The target is a DUF4382 domain-containing protein.

Target sequence: MKTFKKSILVLMAVVAVSLTSCKKDDDGGDDPQGGTGTFTAKVDGNNFSGMQGTVVARVTNSGAGQAIAISGGTEQSENLQIILTSFDGEGSYDLNFVNIGTYSFLPDPSNPDPNTVVVYSTVGTGQGNNGTLNISSYDGNTIKGTFNFTGYNLNNTSESVSVTDGQFNIEVTNQ

Starting binder sequence: DDLELFQKVIDEGRKIAAKALKKKGLSKKKKLKIVKLAIRFEQFARLLFLLLRKGKITKKEFKEIMKEAKKDFIKKIQ

Here is the predicted structure of the unmutated complex.
């Protein structure tokens, strides 16, 4: 229970930081343009490629250790995001309720509606591992790796998407 | 500006979720529901912000849409 609550709170903080700290005066801070790298995958066999300005890898330090969010969005109003709540550099991470992969989109971007937004997540039923992220290289400045996961619709776990061939090579923005 | 507005929306959503999760006696199922609603709210905010950055909606429209989304989110986590 306590681990469950703590991981969720860390997740919320990391997700907010990955898109929102973009008031940059120089090269040392958060870059609102993001996009100093690549973030690609296939979602049910369809290509996903993160746009310049939306591709971000952000490390957050907390009293419990480190977390990282890796994300990108598309011109078609889609978003992929992976959050590791116990980030420890290179290695393999299971994606589940604690380390979370998410795919989301607006089904009608001309009429955005919070009741029609579609969200798939490795959260699933709150149990089991639903994917993997591998970090093949991390030197504090650049992170490279691969991922795959099954995302379950948050409102109907009988519906899922398959995210495959995930690849990223991104300059880290907040060390 | 637009980034500051977006951050405020995210912070509000996280605060609402954190407060709801602090309540004593919540079942595992209820906690999972709150988490899912919070993820959904935040993903909607992210997707809406992409539209704002592209000029597909105005700042006023972003504020109005997120105000209604927040009301719905609060209602559902009750």

Every structure and binding outcome here is predicted, not measured.

In the starting binder, Lys22 grazes target Lys5, and Leu47 lies against target Glu78, Ser104, Phe105 and Leu106. Is the K22D+L47W variant predicted to bind worse?

Yes, far worse. Binder Asp22 makes no lasting contact, and Trp47 keeps target Leu106 but otherwise meets Ser77, Pro109 and Pro112. The indole may be too large for leucine's site. The starting design remains the reference, the best design so far, from which each variant is made.

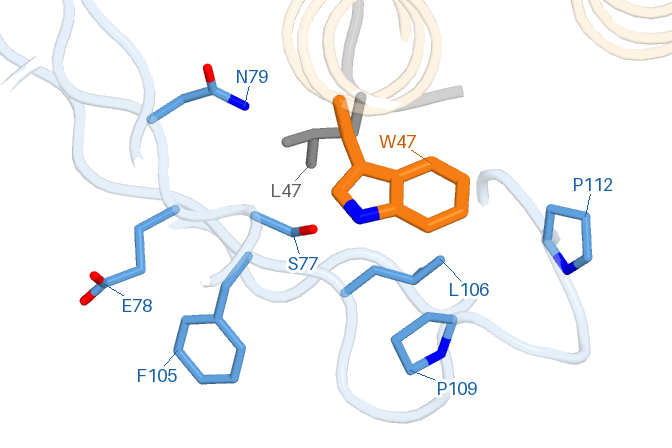
L47W near target Glu78, Phe105 and Leu106, with the old side chain gray, the new one orange and target residues blue. The close-ups each come from a single predicted structure, whose polar contacts are dashed; some don't hold up in repeat predictions, and the text doesn't count them.

Binder Glu4 has no stable partner, while Leu48 touches target Pro112. Is the binder with E4R+L48H modelled as weaker or stronger?

Neither, so the reference stays. Arg4 is also unengaged, and His48 touches target Leu106 instead, perhaps an even trade.

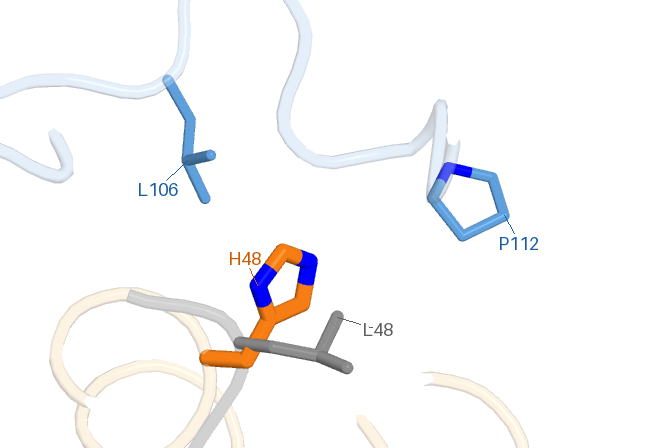
L48H beside target Leu106 and Pro112.

Binder Gln7 rests on target Thr20, while Arg40 touches target Val117 and hydrogen-bonds to the backbone of Pro114 and Asn115. Does Q7I+R40A strengthen predicted binding?

No, it stays about the same. Ile7 has no lasting partner and Ala40 only brushes the target, suggesting that the arginine's hydrogen bonds are dispensable.

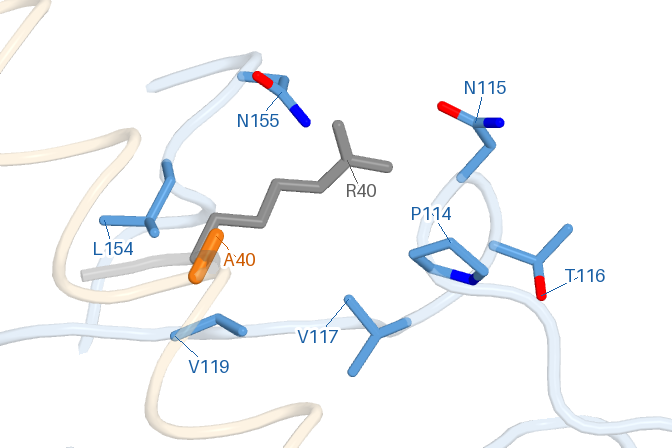
R40A near target Pro114, Asn115 and Val117.

Binder Leu48 touches target Pro112, and Leu51 covers target Leu106, Pro109 and Pro112. Going by the prediction, would I regret ordering L48M+L51N?

Probably; predicted binding gets worse. Met48 reaches target Leu106 and Pro112, but Asn51 makes only glancing contact. A short amide plausibly suits this nonpolar patch poorly, though the mutations are not tested separately.

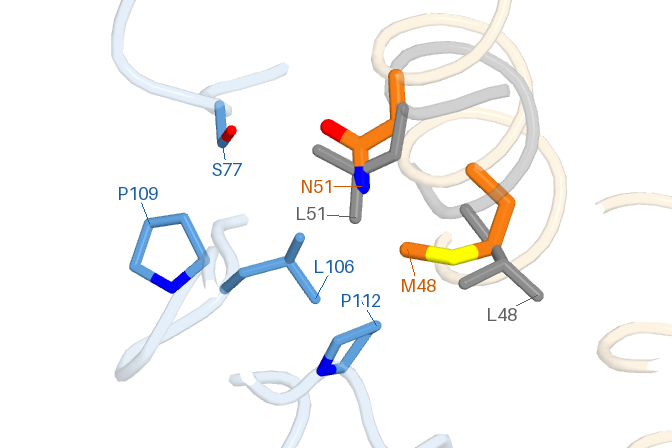
L48M+L51N beside target Leu106, Pro109 and Pro112.

Binder Lys28 is unengaged, while Phe44 sits against target Leu106, Pro112, Asp113, Pro114 and Val117. What does K28F+F44M do to computed affinity?

Nothing discernible. Met44 keeps only target Pro114 and Val117, while Phe28 picks up target Gly126. Gains elsewhere may offset the missing ring.

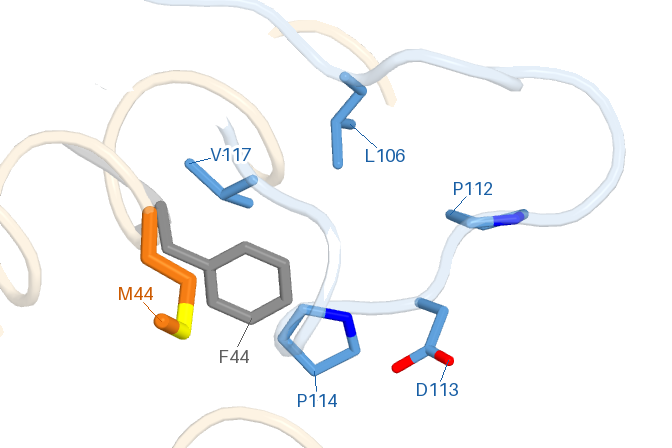
F44M near target Pro112, Pro114 and Val117.

Binder Phe6 touches target Leu19, and Leu47 lies on the target strands bearing Glu78 and Phe105. Is the F6Y+L47F variant expected to bind worse?

Yes, much worse. The binder shifts, Tyr6 loses its partner, and Phe47 holds only target Ser77 and Leu106. As with tryptophan, an aromatic ring seems unable to fill leucine's place, although F6Y may contribute.

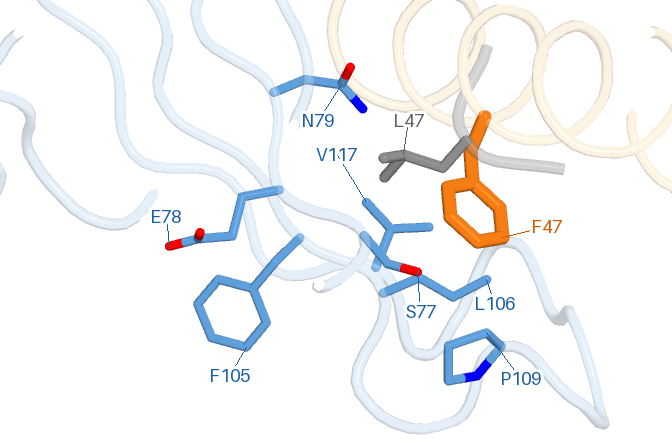
L47F near target Ser77, Phe105 and Leu106.

Binder Leu48 contacts target Pro112, and Asp72, on the third helix, skims target Asn115. Weaker or stronger in the model: the binder with L48I+D72E?

Neither. Ile48 keeps target Pro112 and adds Leu106, while Glu72 still skims target Asn115. Both mutations preserve side-chain chemistry, which probably explains the tolerance.

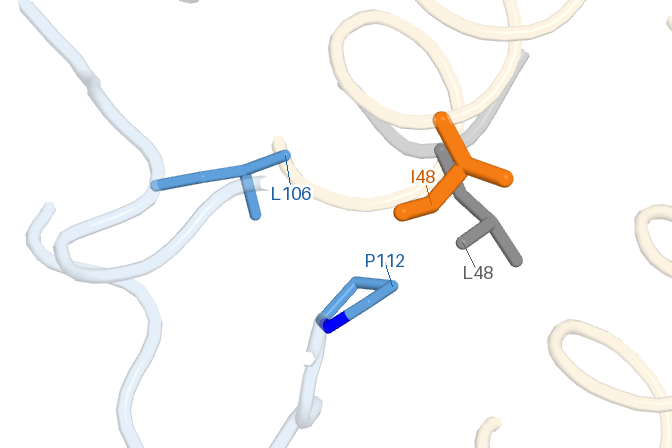
L48I beside target Leu106 and Pro112.

Binder Lys22 and Lys28 make little or no contact, but Gln43 hydrogen-bonds to target Asn79, Gln81 and Ser104, and binder Leu47 sits on the same strands. Does K22I+K28R+Q43E+L47Y strengthen predicted binding?

No, it gets far weaker. The binder cannot be placed reliably, so its contacts are unknown. Another ring at position 47 could be responsible, as could a glutamate that brings charge and lacks glutamine's hydrogen-bond donor.

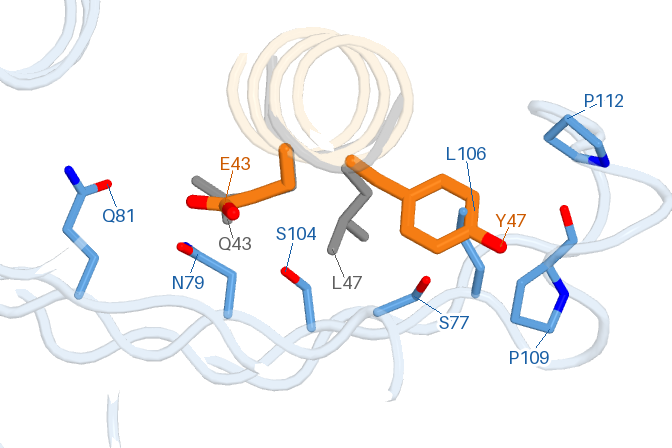
Q43E+L47Y, laid onto the reference pose, near target Asn79, Gln81, Ser104 and Leu106.

Binder Asp1 forms a salt bridge with target Lys23, and Arg14 leans on target Met12 and Ala13. Would the model make me regret ordering D1Y+R14L?

Not really; predicted binding is about unchanged. Neither new side chain holds on to the target, so the old contacts appear to matter little.

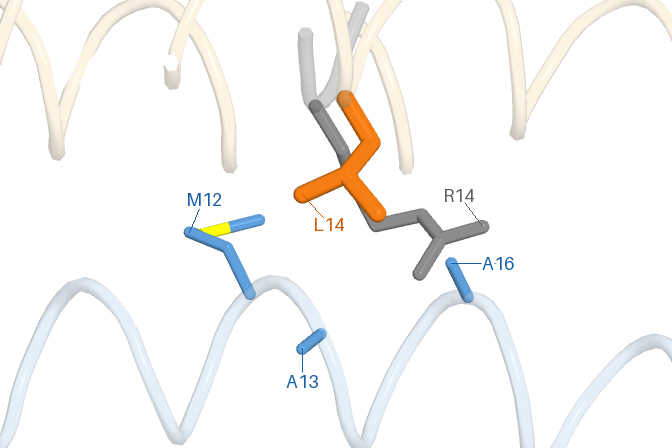
R14L near target Met12, Ala13 and Ala16.

Binder Gln7 and Glu42 touch target Thr20 and Val15, respectively. Binder Lys36 contacts target Val123, Gly124 and Leu154, and Arg40 bonds to the target's Pro114 loop. How does Q7H+K36R+R40F+E42A affect computed affinity?

It decreases. In a shifted pose, His7 bonds to target Ser21, Arg36 loses target Val123, Phe40 swaps hydrogen bonds for packing around target Val119, and Ala42 hardly reaches the target. The contacts single out no cause.

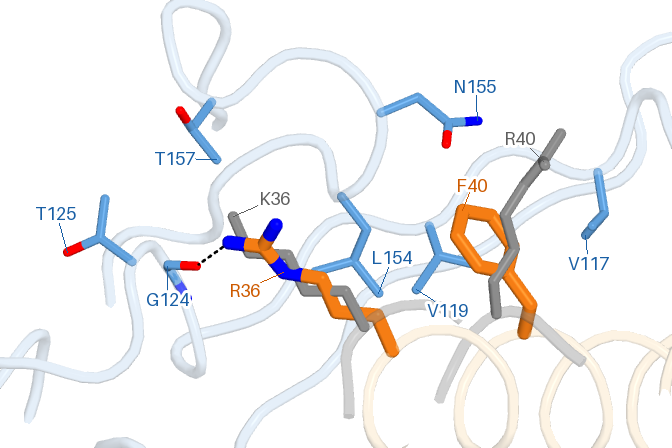
K36R+R40F near target Val119, Gly124 and Leu154.

Binder Arg40 bonds to the backbone of target Pro114 and Asn115, while Arg53 has no regular partner. Is the R40Y+R53H variant predicted to bind worse?

No, about equally, and the starting design is still the reference. The binder moves, with Tyr40 hydrogen-bonding to target Asn155 and His53 to the backbone of target Gln52. Contacts lost along the binder's first helix may cancel these gains.

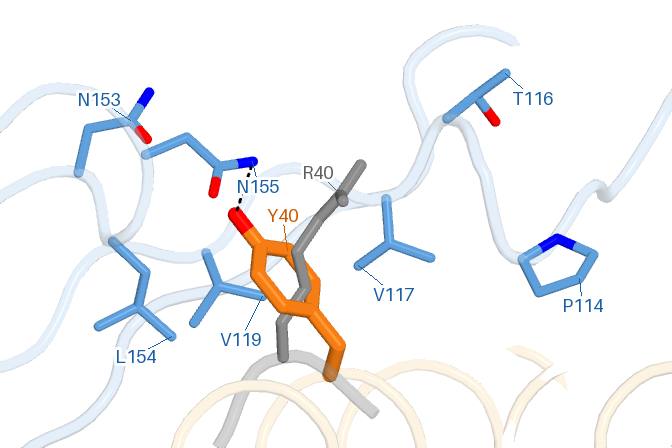
R40Y near target Val119, Leu154 and Asn155.

Binder Gln43 hydrogen-bonds to target Asn79, Gln81 and Ser104, and Asp72 grazes target Asn115. Weaker or stronger by prediction: the binder with Q43N+D72N?

Stronger, and this variant becomes the reference. Asn43 bonds to target Asn79, Thr102 and Ser104, while Asn72 remains marginal. The shorter amide may fit these polar strand residues better, though neither mutation is tested alone.

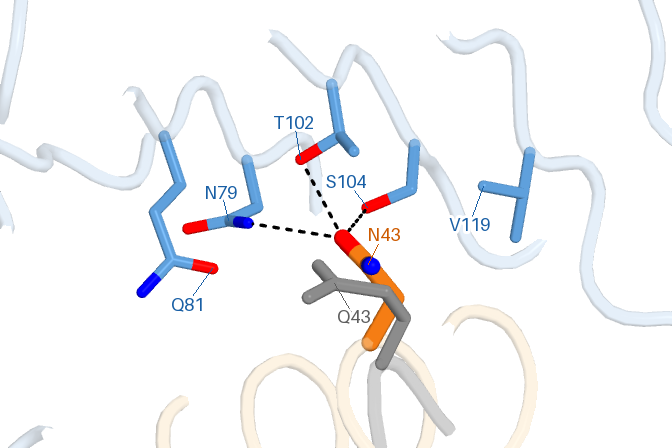
Q43N among target Asn79, Gln81, Thr102 and Ser104.

In this reference, binder Lys31 brushes target Phe4, and Leu51 covers target Leu106, Pro109 and Pro112. Does K31Y+L51F strengthen modelled binding?

No, it gets much weaker, and the variant is dropped. Tyr31 gains target Lys5 and Ile8, but Phe51 loses target Pro112. Together with the asparagine variant, this hints that position 51 needs leucine's shape as well as its hydrophobicity.

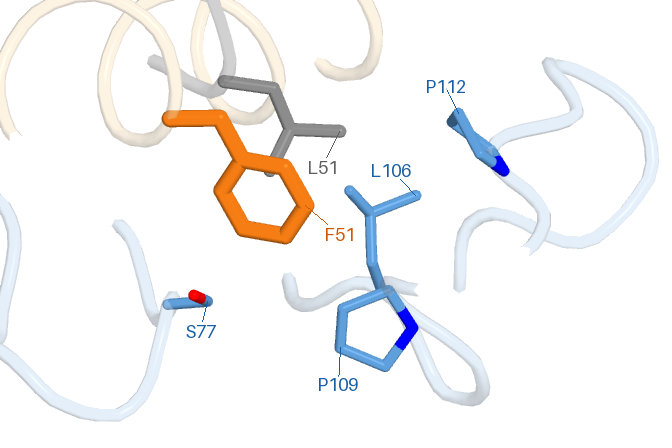
L51F beside target Leu106, Pro109 and Pro112.

Binder Gln7 now only skims target Val15, Ala16 and Val17, while Lys54 touches target Met51 and bonds to the backbone of Glu75. On predicted binding, is Q7F+K54M an order I'd regret?

No, predicted binding improves, making this the reference. The pose changes: Phe7 lies on target Val56, Arg58 and Thr173, and binder Asp11 forms a salt bridge with that arginine. Met54 rests against target Met51 and Glu75. The pair may help by seating the binder's first helix on the target's strands.

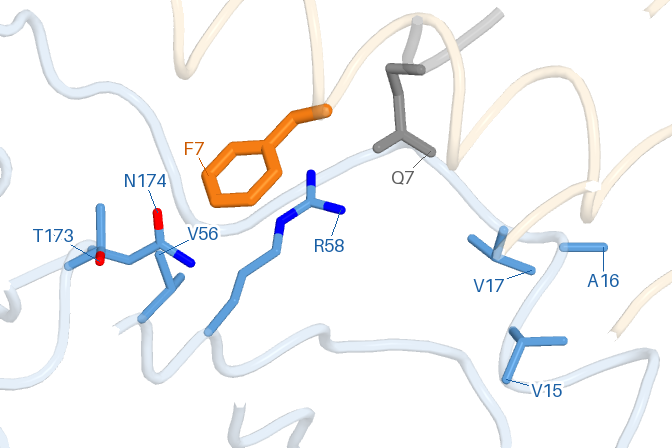
Q7F with target Val56, Arg58 and Thr173.

Binder Ile10 grazes target Arg58, and Lys22 is unengaged. Binder Arg46 hydrogen-bonds to target Thr54, Ser71 and Asn79, and Leu50 touches target Thr54, Gly73 and Ser77. What effect does I10V+K22R+R46V+L50N have on computed affinity?

It increases, and all four mutations enter the reference. Val46 sits against target Asn79, and Asn50 hydrogen-bonds to it while keeping target Thr54. Val10 and Arg22 stay peripheral. Replacing the long arginine while supplying a nearby amide may let the helix settle better on this polar surface.

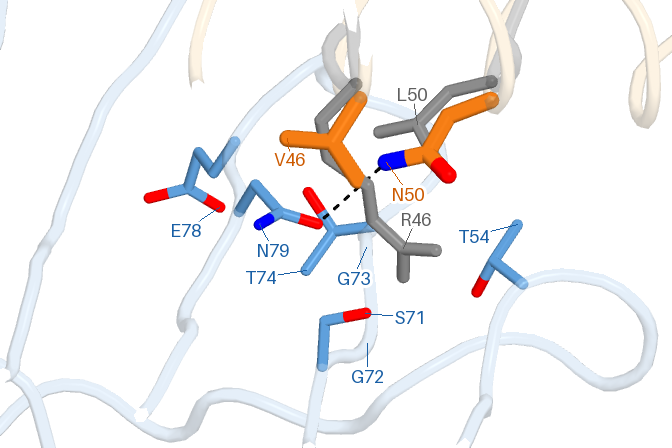
R46V+L50N near target Thr54, Ser71 and Asn79.

Binder Ile39 lies on target Ile100 and Val123, and Glu42 brushes target Gln81 and Ile83. Binder Val46 meets target Asn79, and Met54 meets target Met51 and Glu75. Is the I39W+E42V+V46N+M54T variant expected to bind worse?

Yes, far worse, so the reference holds. Trp39 spreads to target Leu11, Thr102 and Ser121, Val42 and Asn46 make little or no contact, and Thr54 keeps methionine's partners. The binder shifts, possibly pushed by the indole, but any of the four could contribute.

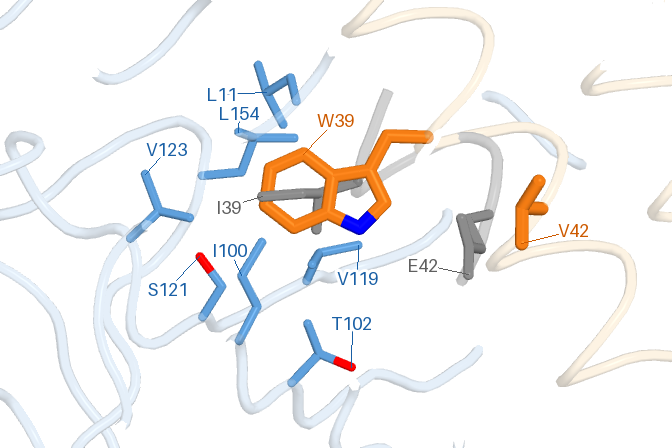
I39W+E42V near target Ile100, Thr102 and Val123.

Binder Asp1 now grazes target Asp31, and Leu48 still touches target Pro112. Is the binder with D1S+L48V predicted to be weaker or stronger?

Neither, and the mutations are not kept. Ser1 meets target Pro32, while Val48 scarcely reaches target Pro112, again suggesting that both positions are permissive.

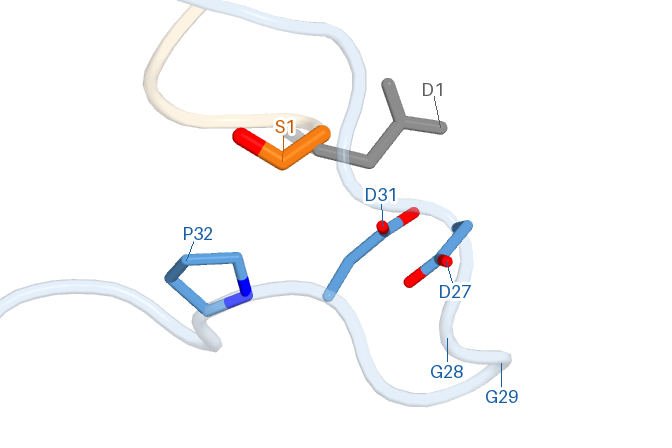
D1S near target Asp31 and Pro32.

The best design carries Q7F+I10V+K22R+Q43N+R46V+L50N+K54M+D72N. It is predicted to bind far better than the start, with a confidently modelled interface.

Final binder sequence: DDLELFFKVVDEGRKIAAKALRKKGLSKKKKLKIVKLAIRFENFAVLLFNLLRMGKITKKEFKEIMKEAKKNFIKKIQ

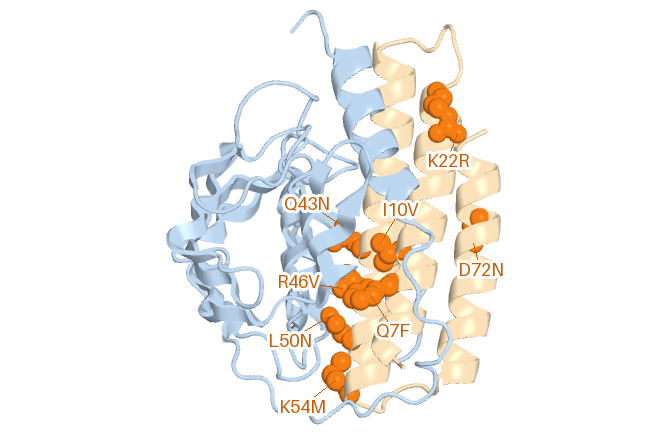
The final complex, with the target pale blue, the binder pale orange and side chains that differ from the start as orange spheres.

Because the mutations come in groups, preferences at single positions are inferences. The predictions favor a binder whose second helix carries the interface, with leucines at 47 and 51 around target Leu106 and isoleucine at 39 against target Ile100 and Val123. On the polar strand surface they favor compact side chains: binder Asn43 bonding to target Thr102 and Ser104, and binder Val46 and Asn50 meeting target Asn79. They also favor binder Phe7 against target Val56 and Arg58, accompanied by binder Asp11 and Met54.

Binder positions 1, 40 and 48 accept varied side chains, and 44 accepts methionine as well as phenylalanine on the target's proline-rich loop. The predictions argue most consistently against aromatic rings at binder position 47, and more tentatively against asparagine or phenylalanine at 51 and tryptophan at 39.